# A nanobody against the strand edge of an archaeal KEOPS subunit

An exposed β-strand poses a mixed chemical problem: its backbone needs hydrogen-bond partners, while its side chains may be charged on one face and greasy on the other. In this KEOPS complex subunit from an unclassified Candidatus Bathyarchaeota, such a strand carried arginines and lay beside leucine-rich helical surface.

Target sequence: MAEARIRLTYEDEATARAVHEAISPDNYQAPEGIDVEAEREGAMLRIRVKTRRLRSLLPTLDDLLACVQAAERALEAVEGRKI

Starting nanobody: DVQLVESGGGLVQAGGSLRVSCAASGRSVSDYNNGWFRQAPGKEREFVAAIYMLGDSTYYADSVKGRFTISRDSAKNTVYLQMNSLKPEDTAVYYCAAGNTFVINGPIRVSDFDYWGQGTQVTVSS

The predicted pose of the binder on its target:
């Protein structure tokens, strides 16, 4: 089992909350054998990723970051924010 | 788990160079993100440099960028910090760290690392 953590820091709590929602289990389904957990503390988001094999870790991180970037782009389009 | 021991600190004149080393045991340095932090008397421990696993991306504090280089040698299970063009304000205890947190945006912090060495003193005289 391989594990990595990701820490994202935003300018405000509202942005962090929106990104956290976008990667919640309701909006992001991890593939079988991959566990993704996310916690928010104010404007900071902490994500923990566990994969069965180390070689799966980097592709999983790439997929997750693409989802985060999509949420950030959607927020910028609606609210005009920079992140 | 991994144990980290720093070495190579000492006294050096301003403008000089010094390389500090961090020997790891228990696990390979390649299994972790590795970092260097430093702490001057009366100050909080601050980020200096990091090298991430799975791609060897490197990151530096603004105050050392262009002067310091982090690297690692998996065969020797050792992380290095090459410090060039040293200044008196670089005087500090330098700590090696290991962890598995990737910081995407924002500053790298002490809390991003889980394992720490004892530190090695670097003193830069003017």
């Amino acid at each position: 089992m391989a594990e990595a953590r990701i820490r994202l820091t935003y300018e405000d709590e509202a942005t962090a909350r929106a990104v956290h929602e976008a990667i919640s289990p309701d909006n992001y389904q991890a593939p079988e054998g991959i566990d993704v957990e996310a916690e928010r503390e104010g404007a900071m988001l902490r994500i923990r990723v566990k994969t069965r094999r180390l070689r799966s870790l980097l592709p999983t991180l790439d997929d997750l970051l693409a989802c985060v970037q999509a949420a950030e782009r959607a927020l910028e389009a609606v609210e005009g924010r920079k992140i | 788990d991994v144990q980290l021991v720093e070495s190579g600190g000492g006294l050096v004149q301003a403008g000089g160079s010094l390389r500090v080393s961090c020997a790891a045991s228990g696990r390979s340095v390649s299994d972790y993100n590795n970092g260097w932090f430093r702490q001057a008397p009366g100050k909080e421990r601050e980020f200096v440099a990091a090298i991430y696993m799975l791609g060897d991306s490197t990151y530096y504090a603004d105050s050392v960028k262009g002067r310091f280089t982090i690297s690692r040698d998996s065969a020797k299970n050792t992380v290095y910090l090459q410090m060039n063009s040293l200044k008196p304000e670089d005087t500090a205890v330098y700590y090696c760290a290991a962890g598995n947190t990737f910081v995407i945006n924002g500053p790298i912090r002490v809390s991003d690392f889980d394992y720490w060495g004892q530190g090695t003193q670097v003193t830069v005289s003017s």

Numbering runs sequentially along each chain, without an antibody scheme. Every structure and effect here was predicted by computation, and binding was never measured.

In the starting model, the binder's CDR3 paired with the target strand, N100, F102 and I104 making backbone hydrogen bonds to target R5 and R7. Binder D114 and D112 formed salt bridges with those arginines, respectively. Each candidate was made from, and compared with, the best design so far, called the parent.

## The strand ends and CDR2

N100D with N105L, both in CDR3, was predicted to weaken binding greatly. Binder N100 had hydrogen-bonded to target R5 and the E3 backbone, and N105 to the T9 backbone. An acid near E3 or the loss of a polar group near T9 might have been costly, but no reliable pose emerged to show either.

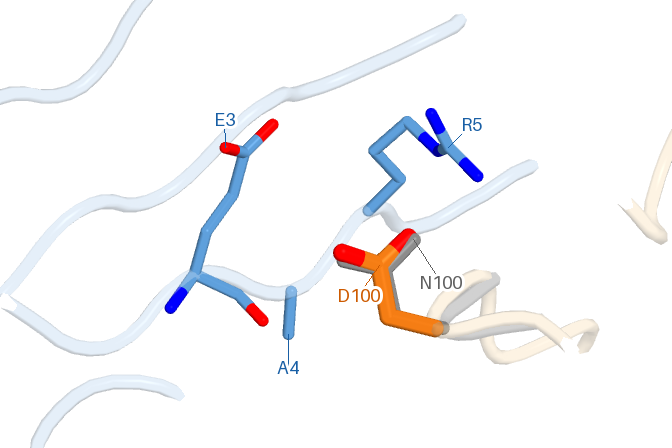
N100D overlaid on the parent's pose near target E3, A4 and R5, with the old side chain gray, the new one orange and target residues blue. Only one of the repeated predictions is pictured each time, with dashes for its possible hydrogen bonds; some don't hold up in repeat predictions, and the text doesn't count them.

Pairing L54I in CDR2 with T101I in CDR3 was predicted to weaken binding. The binder's L54 had rested against the target's own L54 and L58, and T101 against target R5. The model could not place this candidate with confidence, leaving the cause open.

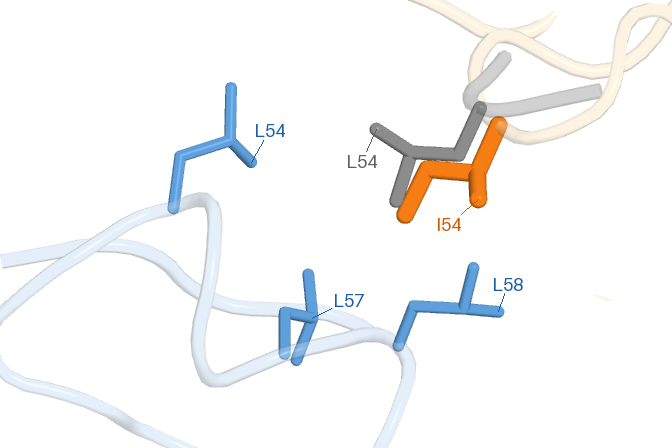
Binder L54I beside target L54, L57 and L58.

## The middle and tip of CDR3

The CDR3 mutations I104G and R109L were together predicted to strengthen binding, and this became the parent. Glycine kept the backbone bond to target R7 but gave up isoleucine's packing on I6, L8 and L65. Binder R109 had put a positive charge near R7, whereas leucine packed against it. Relief of repulsion plausibly outweighed the lost packing, though neither mutation was tested alone.

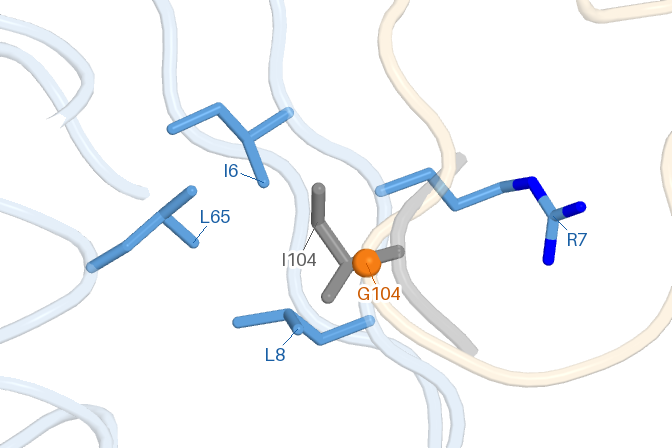
I104G with target I6, R7, L8 and L65.

G104K with N105H was also predicted to strengthen binding, and both were carried forward. Where glycine had offered only backbone, lysine lay against target L8 and formed a salt bridge with E72. Asparagine had touched L8 and T9; histidine paired backbone to backbone with T9, packed on T9, Y10 and E72, and hydrogen-bonded to E72.

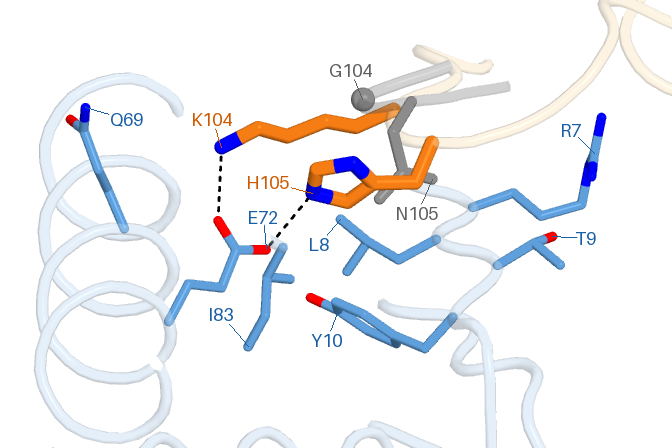
G104K and N105H among target R7, L8, T9, Y10 and E72.

P107V left predicted binding essentially unchanged, so proline stayed. Both residues hydrogen-bonded to target R7 through their backbone, which probably explains the indifference to the side chain.

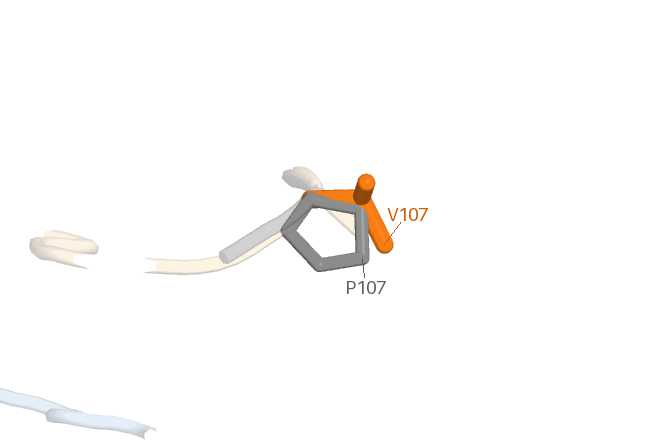
P107V, with no target residue close enough to be drawn.

The reversion H105N was predicted to weaken binding. Asparagine only grazed target L8, T9, Y10 and E72, losing histidine's packing and hydrogen bonds. This isolated a contribution from histidine, whose ring presumably fitted this end of the strand better.

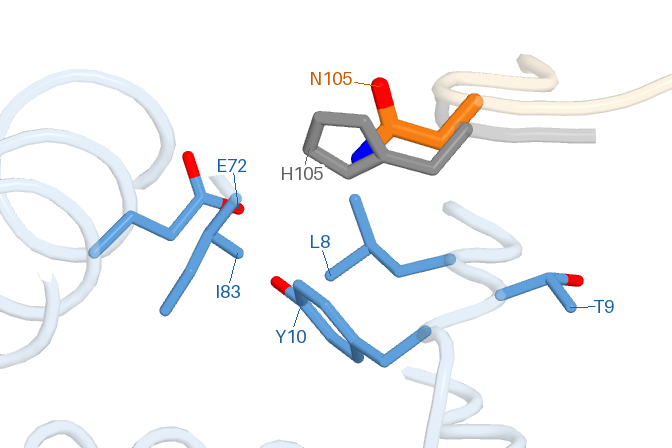
H105N near target L8, T9, Y10, E72 and I83.

## The helical face and the arginine side

L54I combined with F102L was predicted to weaken binding sharply. Binder residue 54 traded its contact with target L58 for one with L61. Leucine at 102 kept the backbone bonds to R5 and R7 but lost phenylalanine's packing on A4 and L61. The ring may have been needed to span strand and helix, although L54I could share the blame.

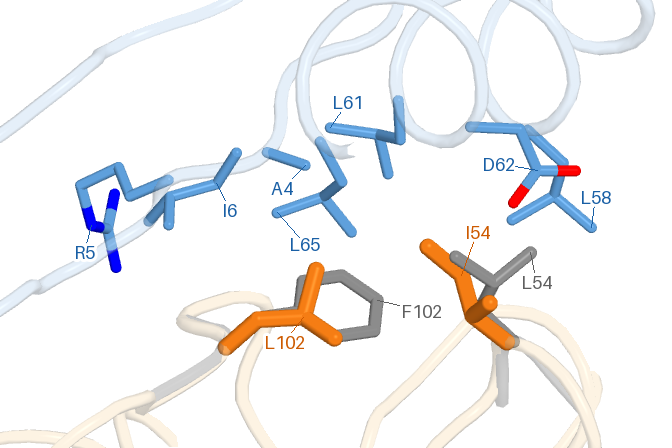
Binder F102L and L54I near target A4, R5, I6, L58 and L61.

H105I with D112E was predicted to weaken binding severely, and gave no dependable pose. Isoleucine could not have reproduced histidine's hydrogen bond to target E72. Glutamate kept the charge with which D112, further along CDR3, had paired with target R7, but on a longer arm. Their effects could not be separated.

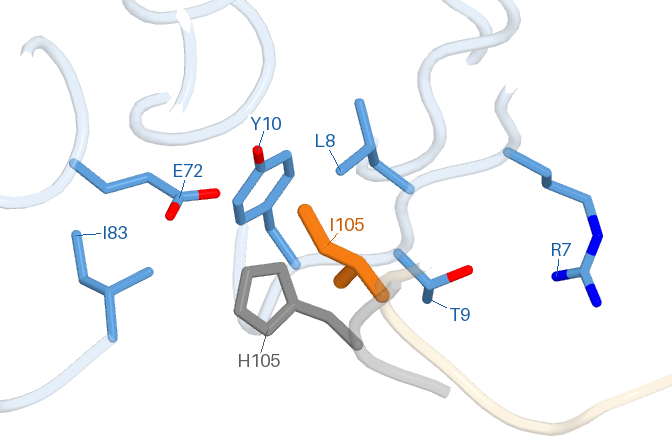
H105I overlaid on the parent's pose near target L8, T9, Y10 and E72.

K104W on its own was predicted to strengthen binding and gave the next parent. Tryptophan kept the backbone bond to target R7 and packed on I6 and L8 of the strand and L61, L64 and L65 of the helix. Binder H105 gained contact with L8 and I83. Burying this hydrophobic patch apparently outweighed losing lysine's salt bridge and histidine's hydrogen bond to E72, along with N100's packing on A4.

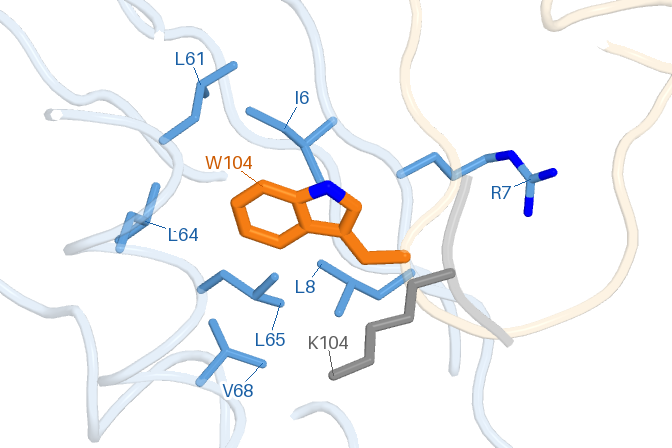
K104W among target I6, L8, L61, L64, L65 and V68.

For V103E with G106S in CDR3, the prediction was much weaker binding. Valine had packed on target R7, which glutamate scarcely reached despite its opposite charge. Serine, replacing a glycine that brushed T9, hydrogen-bonded to R7. Other hydrogen bonds appeared too, but binder W104 lost L61 and L64, suggesting that polar gains did not repay lost packing.

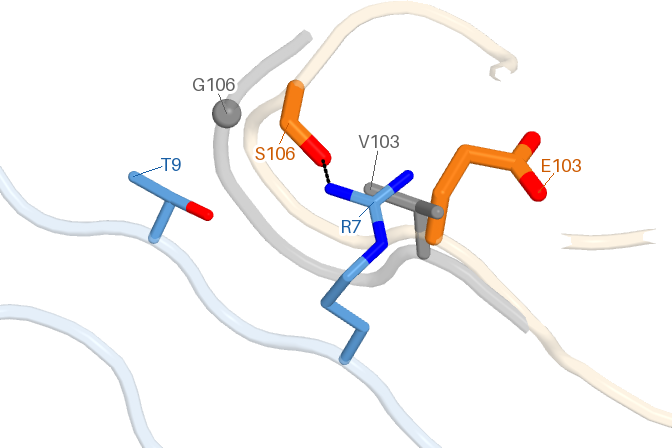
V103E and G106S beside target R7 and T9.

## Along the paired strand

N100I was predicted to strengthen binding and was kept. Isoleucine preserved the backbone bond to target R5 and replaced asparagine's additional hydrogen bond with packing on E3 and R5. Binder D114 lost its salt bridge to R5, evidently an affordable price. A β-branched residue favors strand geometry and can cover the aliphatic stems of charged neighbors, either of which may have helped.

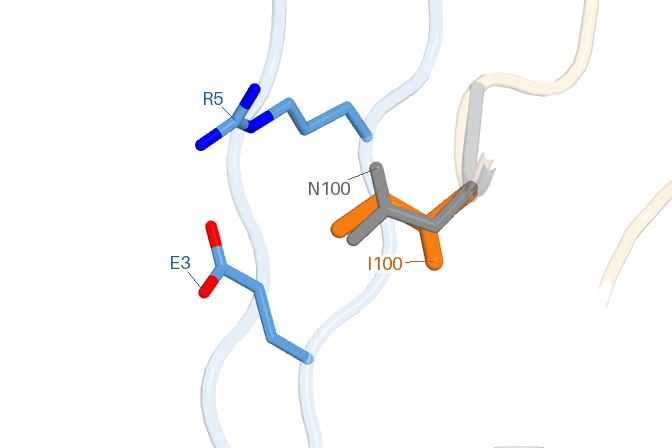
N100I against target E3 and R5.

Shrinking the tryptophan with W104V was predicted to weaken binding. Valine still touched target I6, L8 and L65 but fell short of L61, L64 and V68, all contacted by this parent's tryptophan, and binder H105 lost I83. Reach into the helical surface seemed to matter.

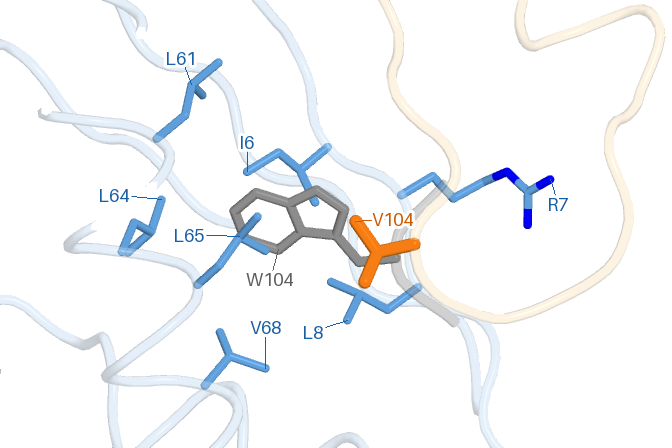
W104V facing target I6, L8, L61, L64, L65 and V68.

I100L, too, was predicted to weaken binding. Leucine made only glancing contact with target R5, losing the backbone bond and the packing on E3 and R5, although binder D114 regained its salt bridge. Since the two residues are isomers, shape appeared more important than hydrophobicity alone.

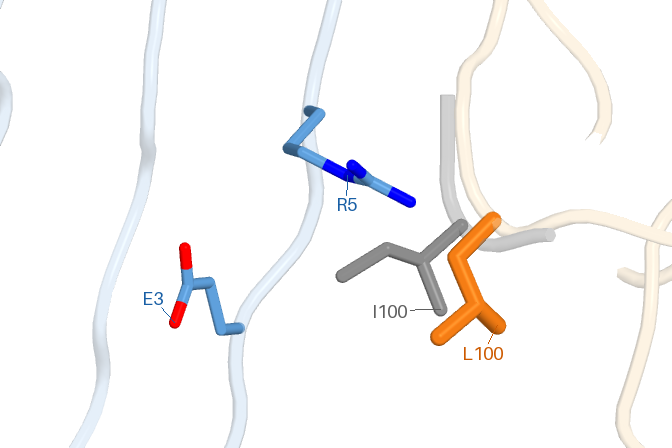
I100L beside target E3 and R5.

## Around the target's arginines

Much weaker binding was predicted for M53H in CDR2 with L109D. Methionine had only skimmed target E3, and histidine made no lasting contact. Aspartate hardly met R7, where leucine had packed. The pose shifted, separating binder F102 from L61, W104 from V68 and H105 from I83. An opposite charge at 109 was thus no guarantee of a salt bridge.

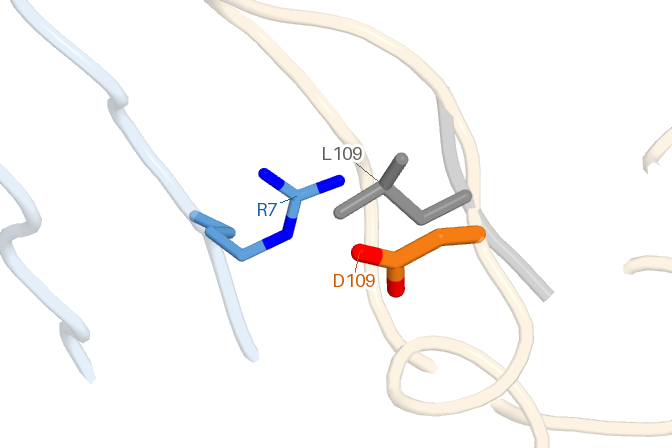
L109D near target R7.

V103G with D114T was predicted to weaken binding substantially. Glycine lost valine's packing on target R7, and threonine gave up aspartate's already marginal contact with R5. Binder H105 exchanged I83 for E72, while W104 lost L61 and V68. As with V103E, removing valine coincided with poorer tryptophan packing, hinting that it steadied the loop, though both candidates carried a second mutation.

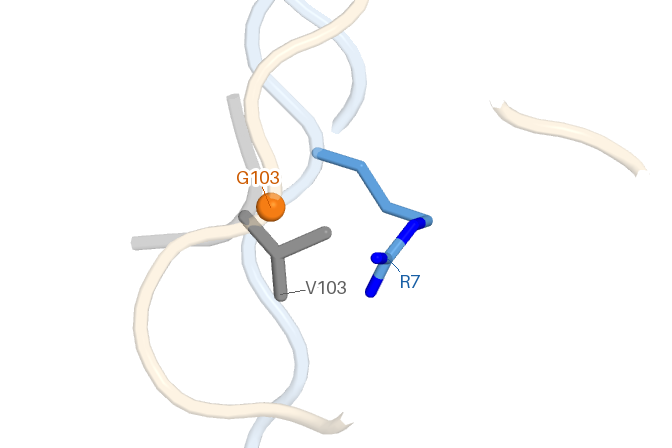
V103G near target R7.

W104F with D112I was predicted to weaken binding heavily. It put a smaller ring in the position facing the hydrophobic patch and removed the acid paired with target R7. Without a trustworthy pose, neither change could be singled out.

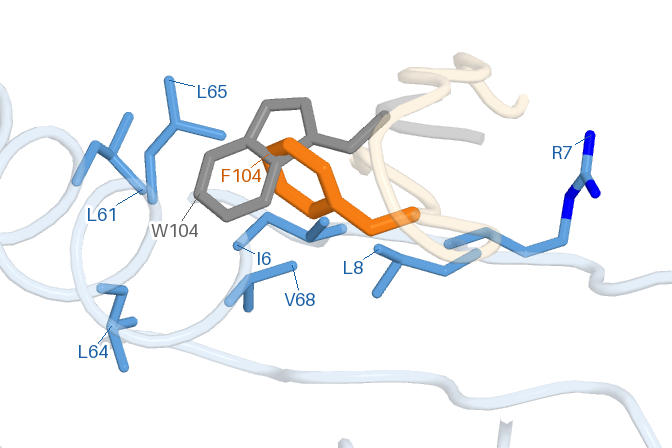
W104F overlaid on the parent's pose among target I6, L8, L61, L64, L65 and V68.

I100P with D112K was likewise predicted to weaken binding greatly, with no convincing pose. Proline lacks the amide hydrogen used in strand pairing, which could have disturbed the bond to target R5, and lysine replaced the acid beside R7 with a like charge.

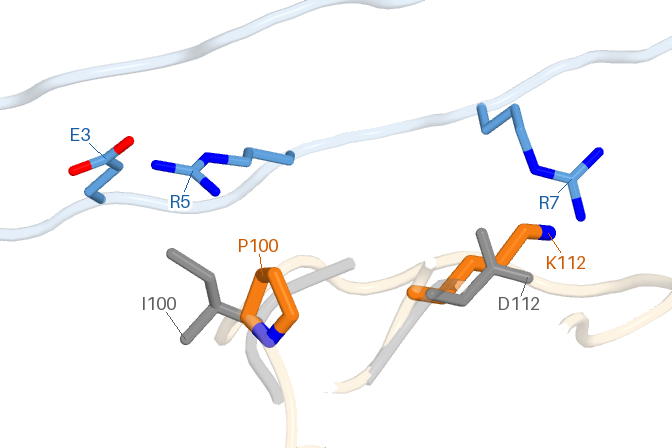
I100P and D112K overlaid on the parent's pose near target E3, R5 and R7.

## What the site asks of a binder

The best design carried N100I, I104W, N105H and R109L. It was predicted to bind far more strongly than the start, with a confidently modelled interface.

Final nanobody: DVQLVESGGGLVQAGGSLRVSCAASGRSVSDYNNGWFRQAPGKEREFVAAIYMLGDSTYYADSVKGRFTISRDSAKNTVYLQMNSLKPEDTAVYYCAAGITFVWHGPILVSDFDYWGQGTQVTVSS

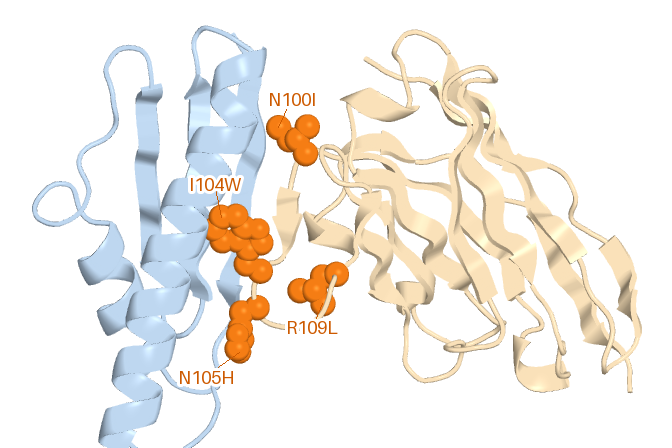
The final complex, with the target pale blue, the binder pale orange and side chains that differ from the start as orange spheres.

The predictions favored a CDR3 that paired its backbone with target R5, R7 and T9 and packed closely on either side. Single mutations supported isoleucine at binder position 100 against E3 and R5, a large tryptophan at 104 between strand and helix, and histidine at 105 near Y10. Position 107 tolerated valine as well as proline.

Evidence from paired mutations, which was less direct, favored keeping binder L54 against L58, aromatic F102 against A4 and L61, and nonpolar V103 and L109 against R7, with D112 supplying the countercharge. The predictions argued against positive charge near R7, proline at 100, a small side chain in place of W104, and trading close packing for an extra hydrogen bond or a hoped-for salt bridge.